The target is a DUF1653 domain-containing protein from Saccharospirillum.

Target sequence: MGVSVAVVKPGIYQHFKGPTYRVIGLSRHSETEAPLVVYQCLYGDFDLWVRPLESFESQAEWEGEIVERFKWIQPLSEADWLALGKALASDSFSDSSNSEV

Starting nanobody, numbered sequentially along the chain: QVQLVESGGGSAQPGGSLRLSCAVSGSSGFPPAMGWFRQAPGKQRELVARIYQVNGKTNYADSVKGRFTISRDNGWNTVYLQSNSLKPEDSAVYYCNVELLRPGGDSDSDYWGQGTQVTVSS

This is the structural model for those sequences.
């Protein structure tokens, strides 16, 4: 059935290249039922994103070593949950352009 | 749209100093690395210095070690190159380079400035 038995622990995670994220947990794509991790970037516009679970849990190669793509650092604090609540309540998905263009 | 604006180039005497700056704007990505490359006429573009956000690690070309220092502002919106003890062989067009990681993926894109000329008289 759509969601795997895997559980994504909420927390601050660090991507192997340095950036950090507030990870909320697991959701499902409504059409494909694919499991998606929901997170907020702690840089740039602080936007909310989703990422396939398999990709989130995958390993990466960094400087010749195999490392976790996203490493759990610490639980979300009360301030983190408040910030997520404010972001989720916002109507401000105003920029649909790719930042790389 | 990502924009990189270099400044601080110009002419210097041997033994002199210049401070190059590169301001990055228009990005919502994460810059895991910023740096400087240079290209002299008839030569290939070469790395001069690079700084990484992870632990502030730096990498320098052997030809500039001990003379050049790369740094950045706290927000990682500007990268600097303090170029001391300049030599005629340092004359080149210096290019800012910024690697940006997209929020939704692992893909990096490299962005390059227009270049700023550094000329060290002989």
């Amino acid at each position: 059935m759509g969601v795997s038995v895997a559980v994504v622990k909420p927390g601050i995670y660090q991507h192997f290249k340095g950036p950090t994220y507030r990870v909320i947990g697991l959701s499902r794509h409504s059409e494909t039922e694919a499991p998606l991790v929901v997170y907020q970037c702690l840089y740039g516009d602080f936007d909310l994103w989703v990422r396939p679970l398999e990709s989130f849990e995958s390993q990466a190669e960094w400087e010749g070593e195999i490392v976790e793509r996203f490493k759990w650092i610490q639980p979300l604090s009360e301030a983190d949950w408040l910030a997520l609540g404010k972001a989720l309540a916002s109507d401000s998905f105003s920029d649909s352009s790719n930042s790389e263009v | 749209q990502v924009q990189l604006v270099e400044s601080g180039g110009g002419s210097a005497q041997p033994g002199g100093s210049l401070r190059l700056s590169c301001a990055v704007s228009g990005s919502s990505g994460f810059p895991p690395a910023m740096g400087w490359f240079r290209q002299a006429p008839g030569k290939q573009r070469e790395l001069v210095a690079r700084i990484y956000q992870v632990n502030g690690k730096t990498n320098y070309a052997d030809s500039v070690k001990g003379r050049f220092t790369i740094s950045r502002d706290n927000g990682w919106n500007t990268v600097y190159l303090q170029s001391n003890s300049l030599k005629p062989e340092d004359s080149a067009v210096y290019y800012c380079n910024v690697e940006l990681l997209r929020p939704g993926g692992d893909s990096d894109s490299d962005y390059w400035g227009q270049g700023t000329q550094v000329t060290v008289s002989s």

Every structure and every effect on binding described here is predicted by computer, not measured.

Round 1 tries Y111A in the binder's CDR3, where the tyrosine has no lasting contact with the target. The variant ranks worse and is dropped. The model cannot place it reliably, which the contacts do not explain; perhaps the ring supports the loop itself.

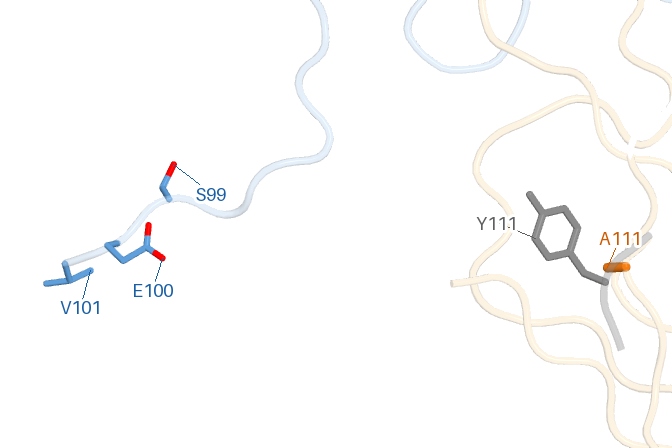
Y111A near target S99, E100 and V101, with the old side chain gray, the new one orange and target residues blue. Only one of the repeated predictions is pictured each time, with dashes for its possible hydrogen bonds; the discussion ignores those that don't recur across predictions.

Round 2 makes D108T in CDR3, replacing an aspartate that forms a salt bridge with target K17. The result is a far better predicted binder and becomes the current lead. The threonine only grazes K17 and binder L101 loses its contact there, but binder D106 gains a backbone hydrogen bond to that lysine. A short, neutral side chain may let the loop settle in a way that is worth more than the salt bridge.

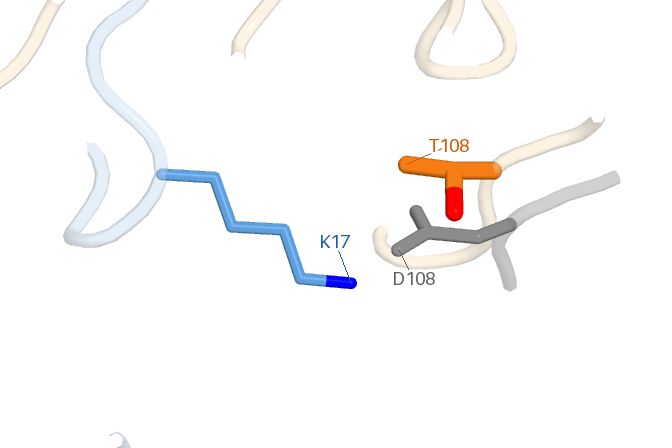
D108T beside target K17.

Round 3 turns to CDR1 with F30S. The phenylalanine lies against target G18, P19 and Y43. This variant ranks far worse, has no dependable docking position and is discarded. With the rest of the loop unchanged, serine apparently cannot make up for the lost nonpolar surface.

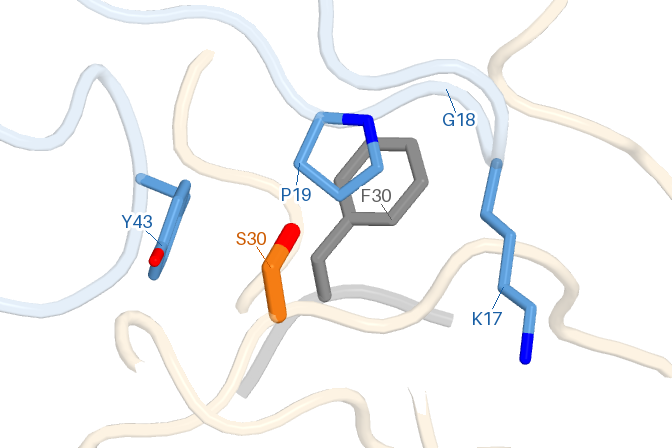
F30S with target K17, G18, P19 and Y43.

Round 4 tests F30V, replacing the same ring over target G18, P19 and Y43. It too is a far poorer predicted binder than the current lead, and its placement is uncertain. Being hydrophobic is not enough here, perhaps because valine lacks the reach.

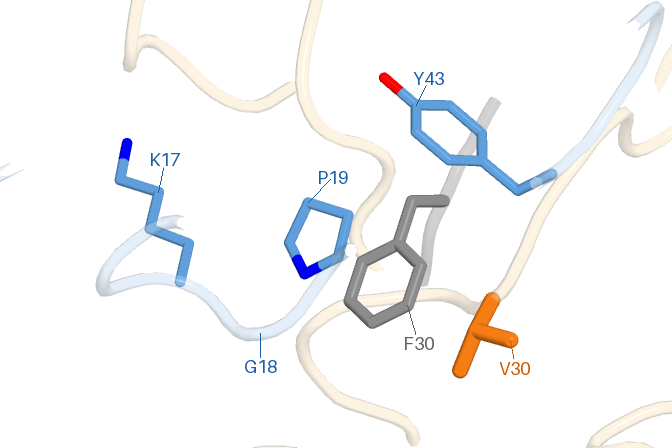
F30V, overlaid on the earlier pose, with target K17, G18, P19 and Y43.

Round 5 combines S28T in CDR1 with G104D and G105Y in CDR3. S28 brushes target Y43, G44 and D45, the backbone of G104 hydrogen-bonds to target Y39 and Y43, and G105 lightly meets target H15, Y21 and R51. The trio ranks far worse and is left behind, with no convincing complex. Larger residues may crowd the glycine turn, though no single substitution can be blamed.

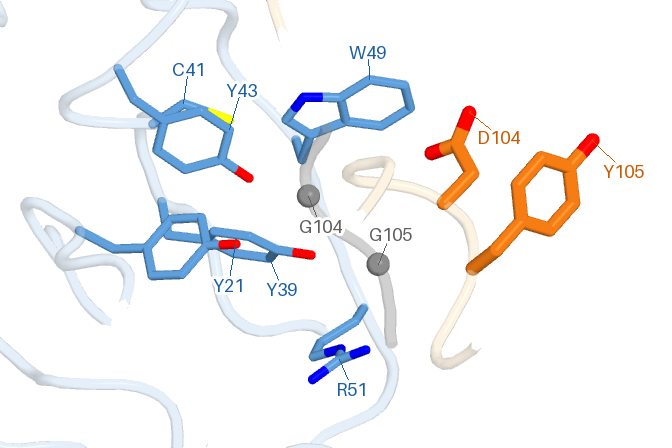
G104D and G105Y, overlaid on the earlier pose, with target Y21, Y39, Y43 and R51.

Round 6 brings S28I, L101E and T108R. Binder S28 skims target Y43 to D45, L101 rests on target P19, and T108 grazes target K17. This is a far poorer predicted binder, so the current lead stays. No reliable arrangement emerges. Glutamate against a nonpolar proline and arginine beside a lysine are both plausible liabilities.

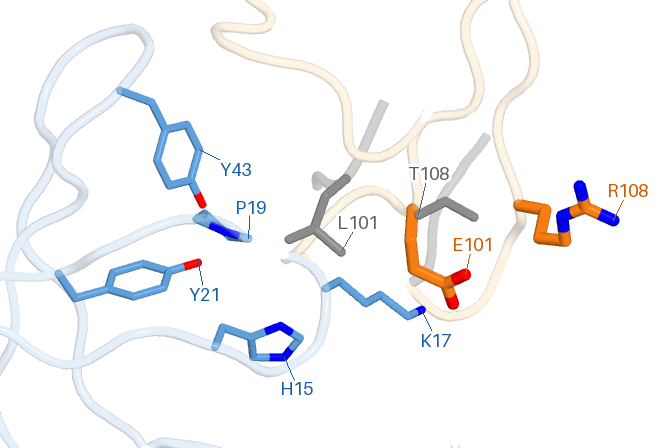
L101E and T108R, overlaid on the earlier pose, with target H15, K17 and P19.

Round 7 tries S28T, V54A and L101R. Besides the light contacts of S28 and the leucine on target P19, this alters a CDR2 valine lying against target K17 and W62. The design ranks far worse and is dropped, its docking unresolved. Giving up nonpolar contact in two loops at once may be the cost.

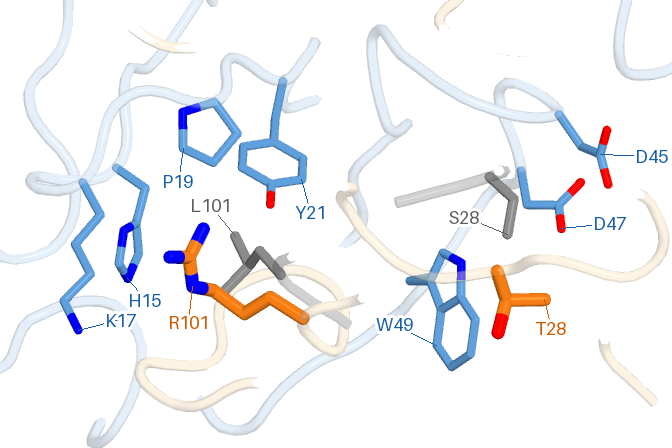
L101R and S28T with target H15, P19, Y21 and D45.

Round 8 rewrites the CDR3 tip with P103R, G104D and G105V. The proline lightly touches target C41, Y43 and W49, G104 bonds to Y39 and Y43, and G105 skims H15, Y21 and R51. A far poorer predicted binder results, too uncertain in position to read, and it is set aside. Proline and glycines favor unusual backbone shapes, so replacing them all may undo the turn.

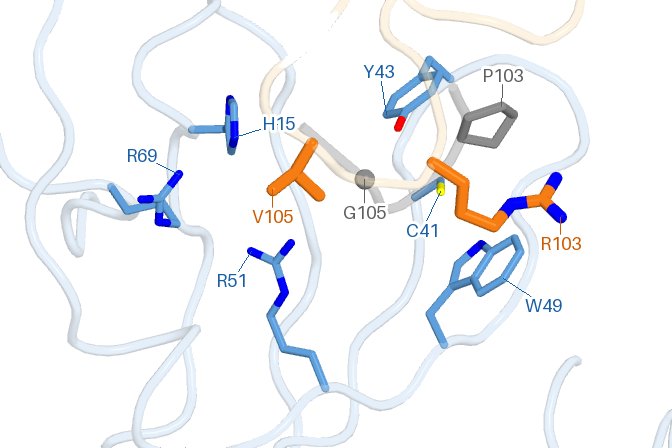
P103R and G105V, overlaid on the earlier pose, with target H15, C41, Y43, W49 and R51.

Round 9 makes G104I, D106Q and T108Q. G104 bonds to target Y39 and Y43, and T108 sits at the edge of K17. D106 hydrogen-bonds to target H15 and K17 and forms salt bridges with R51 and R69. The variant ranks far worse and goes no further. It has no trustworthy pose. Neutral glutamine cannot pair its charge with the arginines, a likely loss, although the other substitutions may contribute.

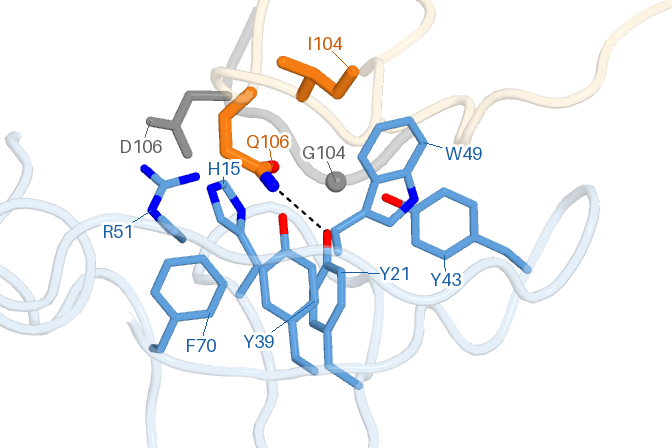
D106Q and G104I with target H15, Y39, Y43 and R51.

Round 10 spans all three loops with F30I, V54A and G105N. F30 covers target G18, P19 and Y43, V54 meets K17 and W62, and G105 brushes H15, Y21 and R51. The current lead is kept, as this is a far poorer predicted binder. Its placement is doubtful. The result fits the earlier losses at position 30 without isolating that substitution.

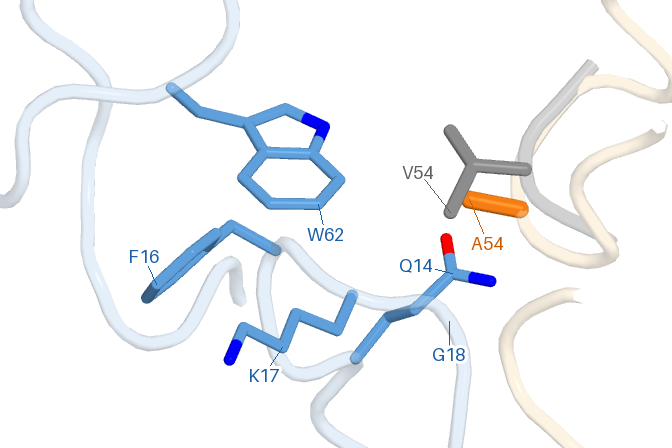
V54A with target Q14, F16, K17, G18 and W62.

Round 11 introduces G29Y, L101Y and G104R. Binder G29 just reaches target Y43, L101 rests on P19, and G104 bonds to Y39 and Y43. The combination ranks far worse and is dropped. The binder shifts: Y29 grazes target Y43 and G44, Y101 lies against H15 and P19, and R104 meets W49. Binder E99 gains a salt bridge to K17, but the backbone bonds from positions 104 and 106 disappear. The new contacts seem a poor trade for a well-seated CDR3.

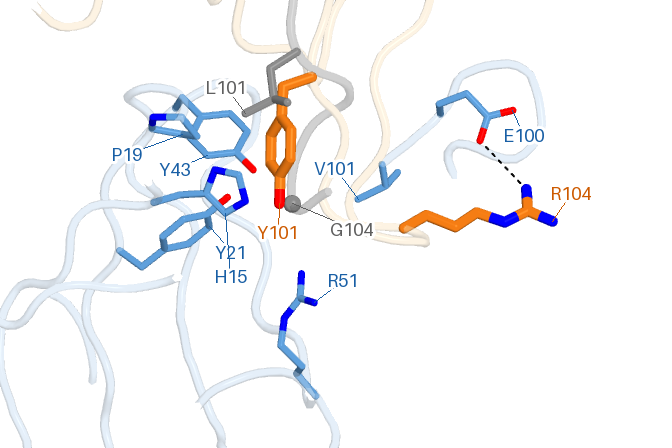
L101Y and G104R with target H15, P19, Y43 and R51.

Round 12 pairs F30S with P32A in CDR1. The phenylalanine covers target G18, P19 and Y43, and the proline leans on K17. The pair is a better predicted binder and takes over as the current lead. S30 still meets P19 and Y43, while A32 only brushes K17. In CDR2, Q53 now lies against target G18 and P19, and Y52 against W62. F30S alone ranked far worse in the same background, so its effect depends on position 32. Removing the proline may let CDR1 adjust and CDR2 move into the vacated space.

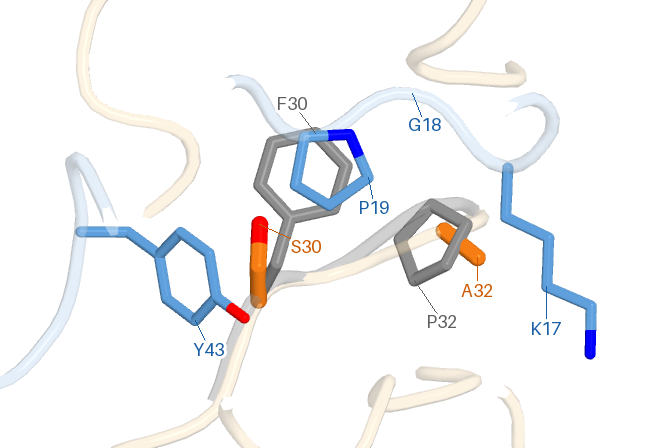
F30S and P32A with target K17, G18, P19 and Y43.

Round 13 tests Q53P and T108Y. Q53 has its new contact with target G18 and P19, and T108 now sits against K17. This design ranks far worse, cannot be docked with confidence and is discarded. Proline could distort CDR2, or tyrosine could be too bulky beside the lysine.

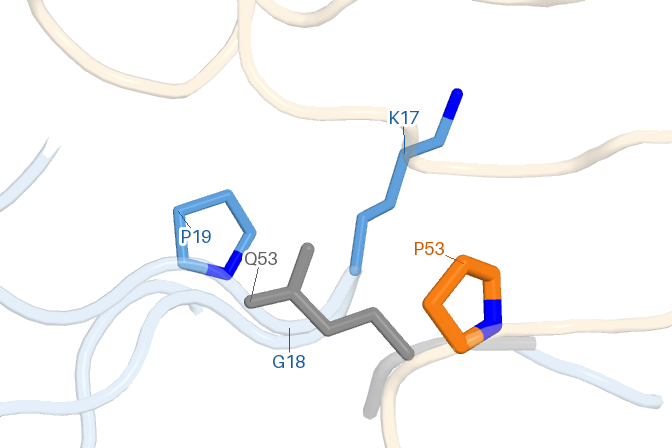
Q53P with target K17, G18 and P19.

Round 14 makes T108E alone, at the threonine resting against target K17. It is a far poorer predicted binder and is not kept. The model finds no settled complex, despite the chance of a salt bridge. Both acidic residues have now fared far worse than threonine, suggesting that negative charge is unwelcome at this position.

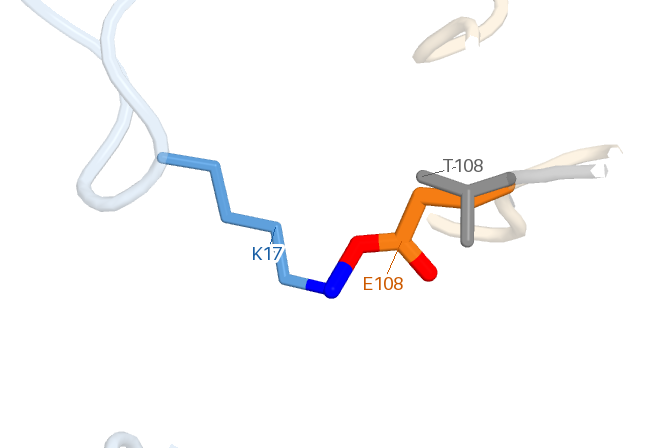
T108E beside target K17.

Round 15 combines Y52R and V54S in CDR2 with S109D in CDR3. Y52 lies against target W62. V54 makes a backbone hydrogen bond to Q14 and contacts F16, K17, G18 and W62, while S109 has no regular partner. The variant ranks better, and all three substitutions enter the current lead. R52 forms a salt bridge with target E63, taking over from binder K57. S54 keeps the Q14 bond and the K17 contact, and D109 stays off the interface. Binder A32 closes on K17, and G104 adds a backbone bond to R51. The new charge pair may help, but the credit cannot be divided.

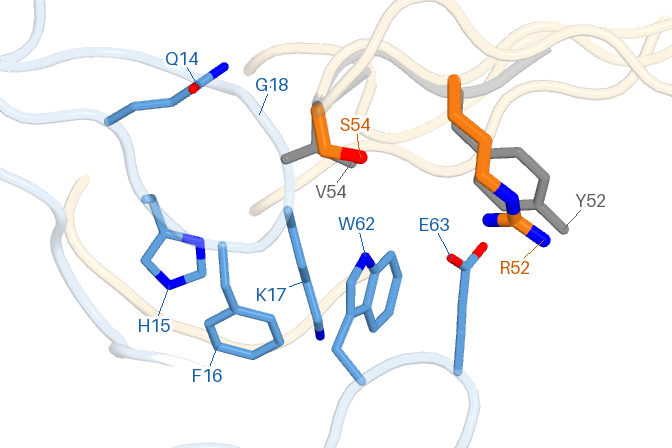
V54S and Y52R with target Q14, K17, W62 and E63.

Round 16 tries S54A, G104A and G105S. S54 bonds to target Q14 and touches K17, G104 bonds to Y39, Y43 and R51, and G105 skims H15, Y21 and R51. The design ranks about the same, so the current lead stands. A54 keeps only the K17 contact, A104 rests against W49, and S105 grazes H15 and R51. The backbone bonds at 104 and the salt bridge from D106 to R51 are lost, while binder P103 and W76 gain backbone bonds to Y39 and Y43, respectively. Small side chains seem tolerable here, with gains offsetting losses.

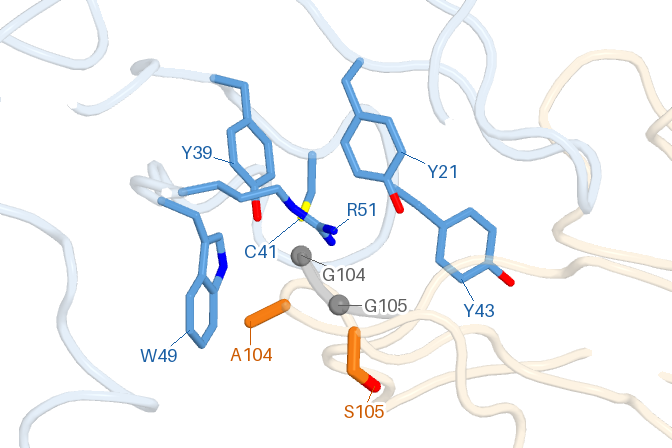
G104A and G105S with target Y21, Y39, Y43, W49 and R51.

Round 17 makes S30R, where the serine meets target P19 and Y43. The variant is a far poorer predicted binder and is dropped. Arginine keeps both contacts, and binder S54 loses its touch on K17. That hardly explains so large a fall, though a long, charged side chain may suit this patch badly.

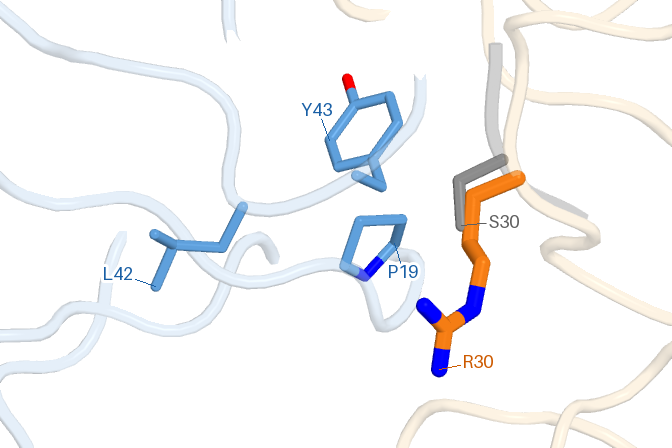
S30R with target P19, L42 and Y43.

The best design overall comes from round 15 and carries F30S, P32A, Y52R, V54S, D108T and S109D. It ranks far better than the start, and its interface is modelled with confidence.

Final sequence: QVQLVESGGGSAQPGGSLRLSCAVSGSSGSPAAMGWFRQAPGKQRELVARIRQSNGKTNYADSVKGRFTISRDNGWNTVYLQSNSLKPEDSAVYYCNVELLRPGGDSTDDYWGQGTQVTVSS

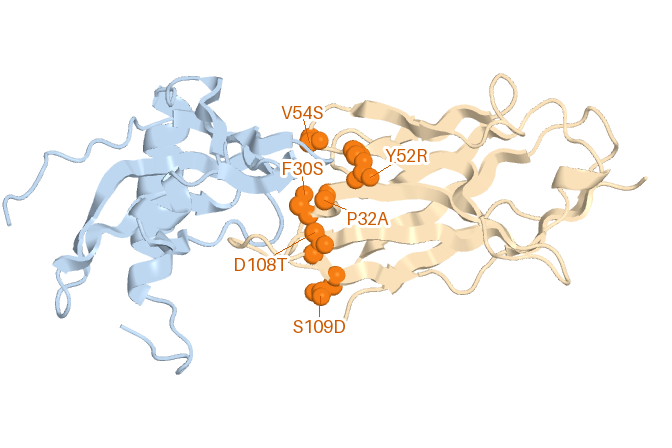
The final complex, with the target pale blue, the binder pale orange and side chains that differ from the start as orange spheres.

For this target, the predictions favor a compact CDR3 tip. Binder P103 rests against target W49, and G104 offers its backbone to Y39, Y43 and R51. Next comes an aspartate at 106, reaching target H15, K17, R51 and R69, while a leucine at 101 covers H15 and P19. Small residues at 104 and 105 are tolerated, but every combination with larger ones ranks far worse.

Around target K17, the predictions prefer small, neutral neighbors: threonine at binder position 108, alanine at 32 and serine at 54. Target P19 and Y43 accept serine at 30 when it comes with A32, with Q53 covering G18 and P19, and an arginine at 52 pairs with target E63. They disfavor an acid at 108, arginine at 30, shrinking F30 while P32 remains, and trimming Y111 to alanine, even though that tyrosine has no lasting contact with the target.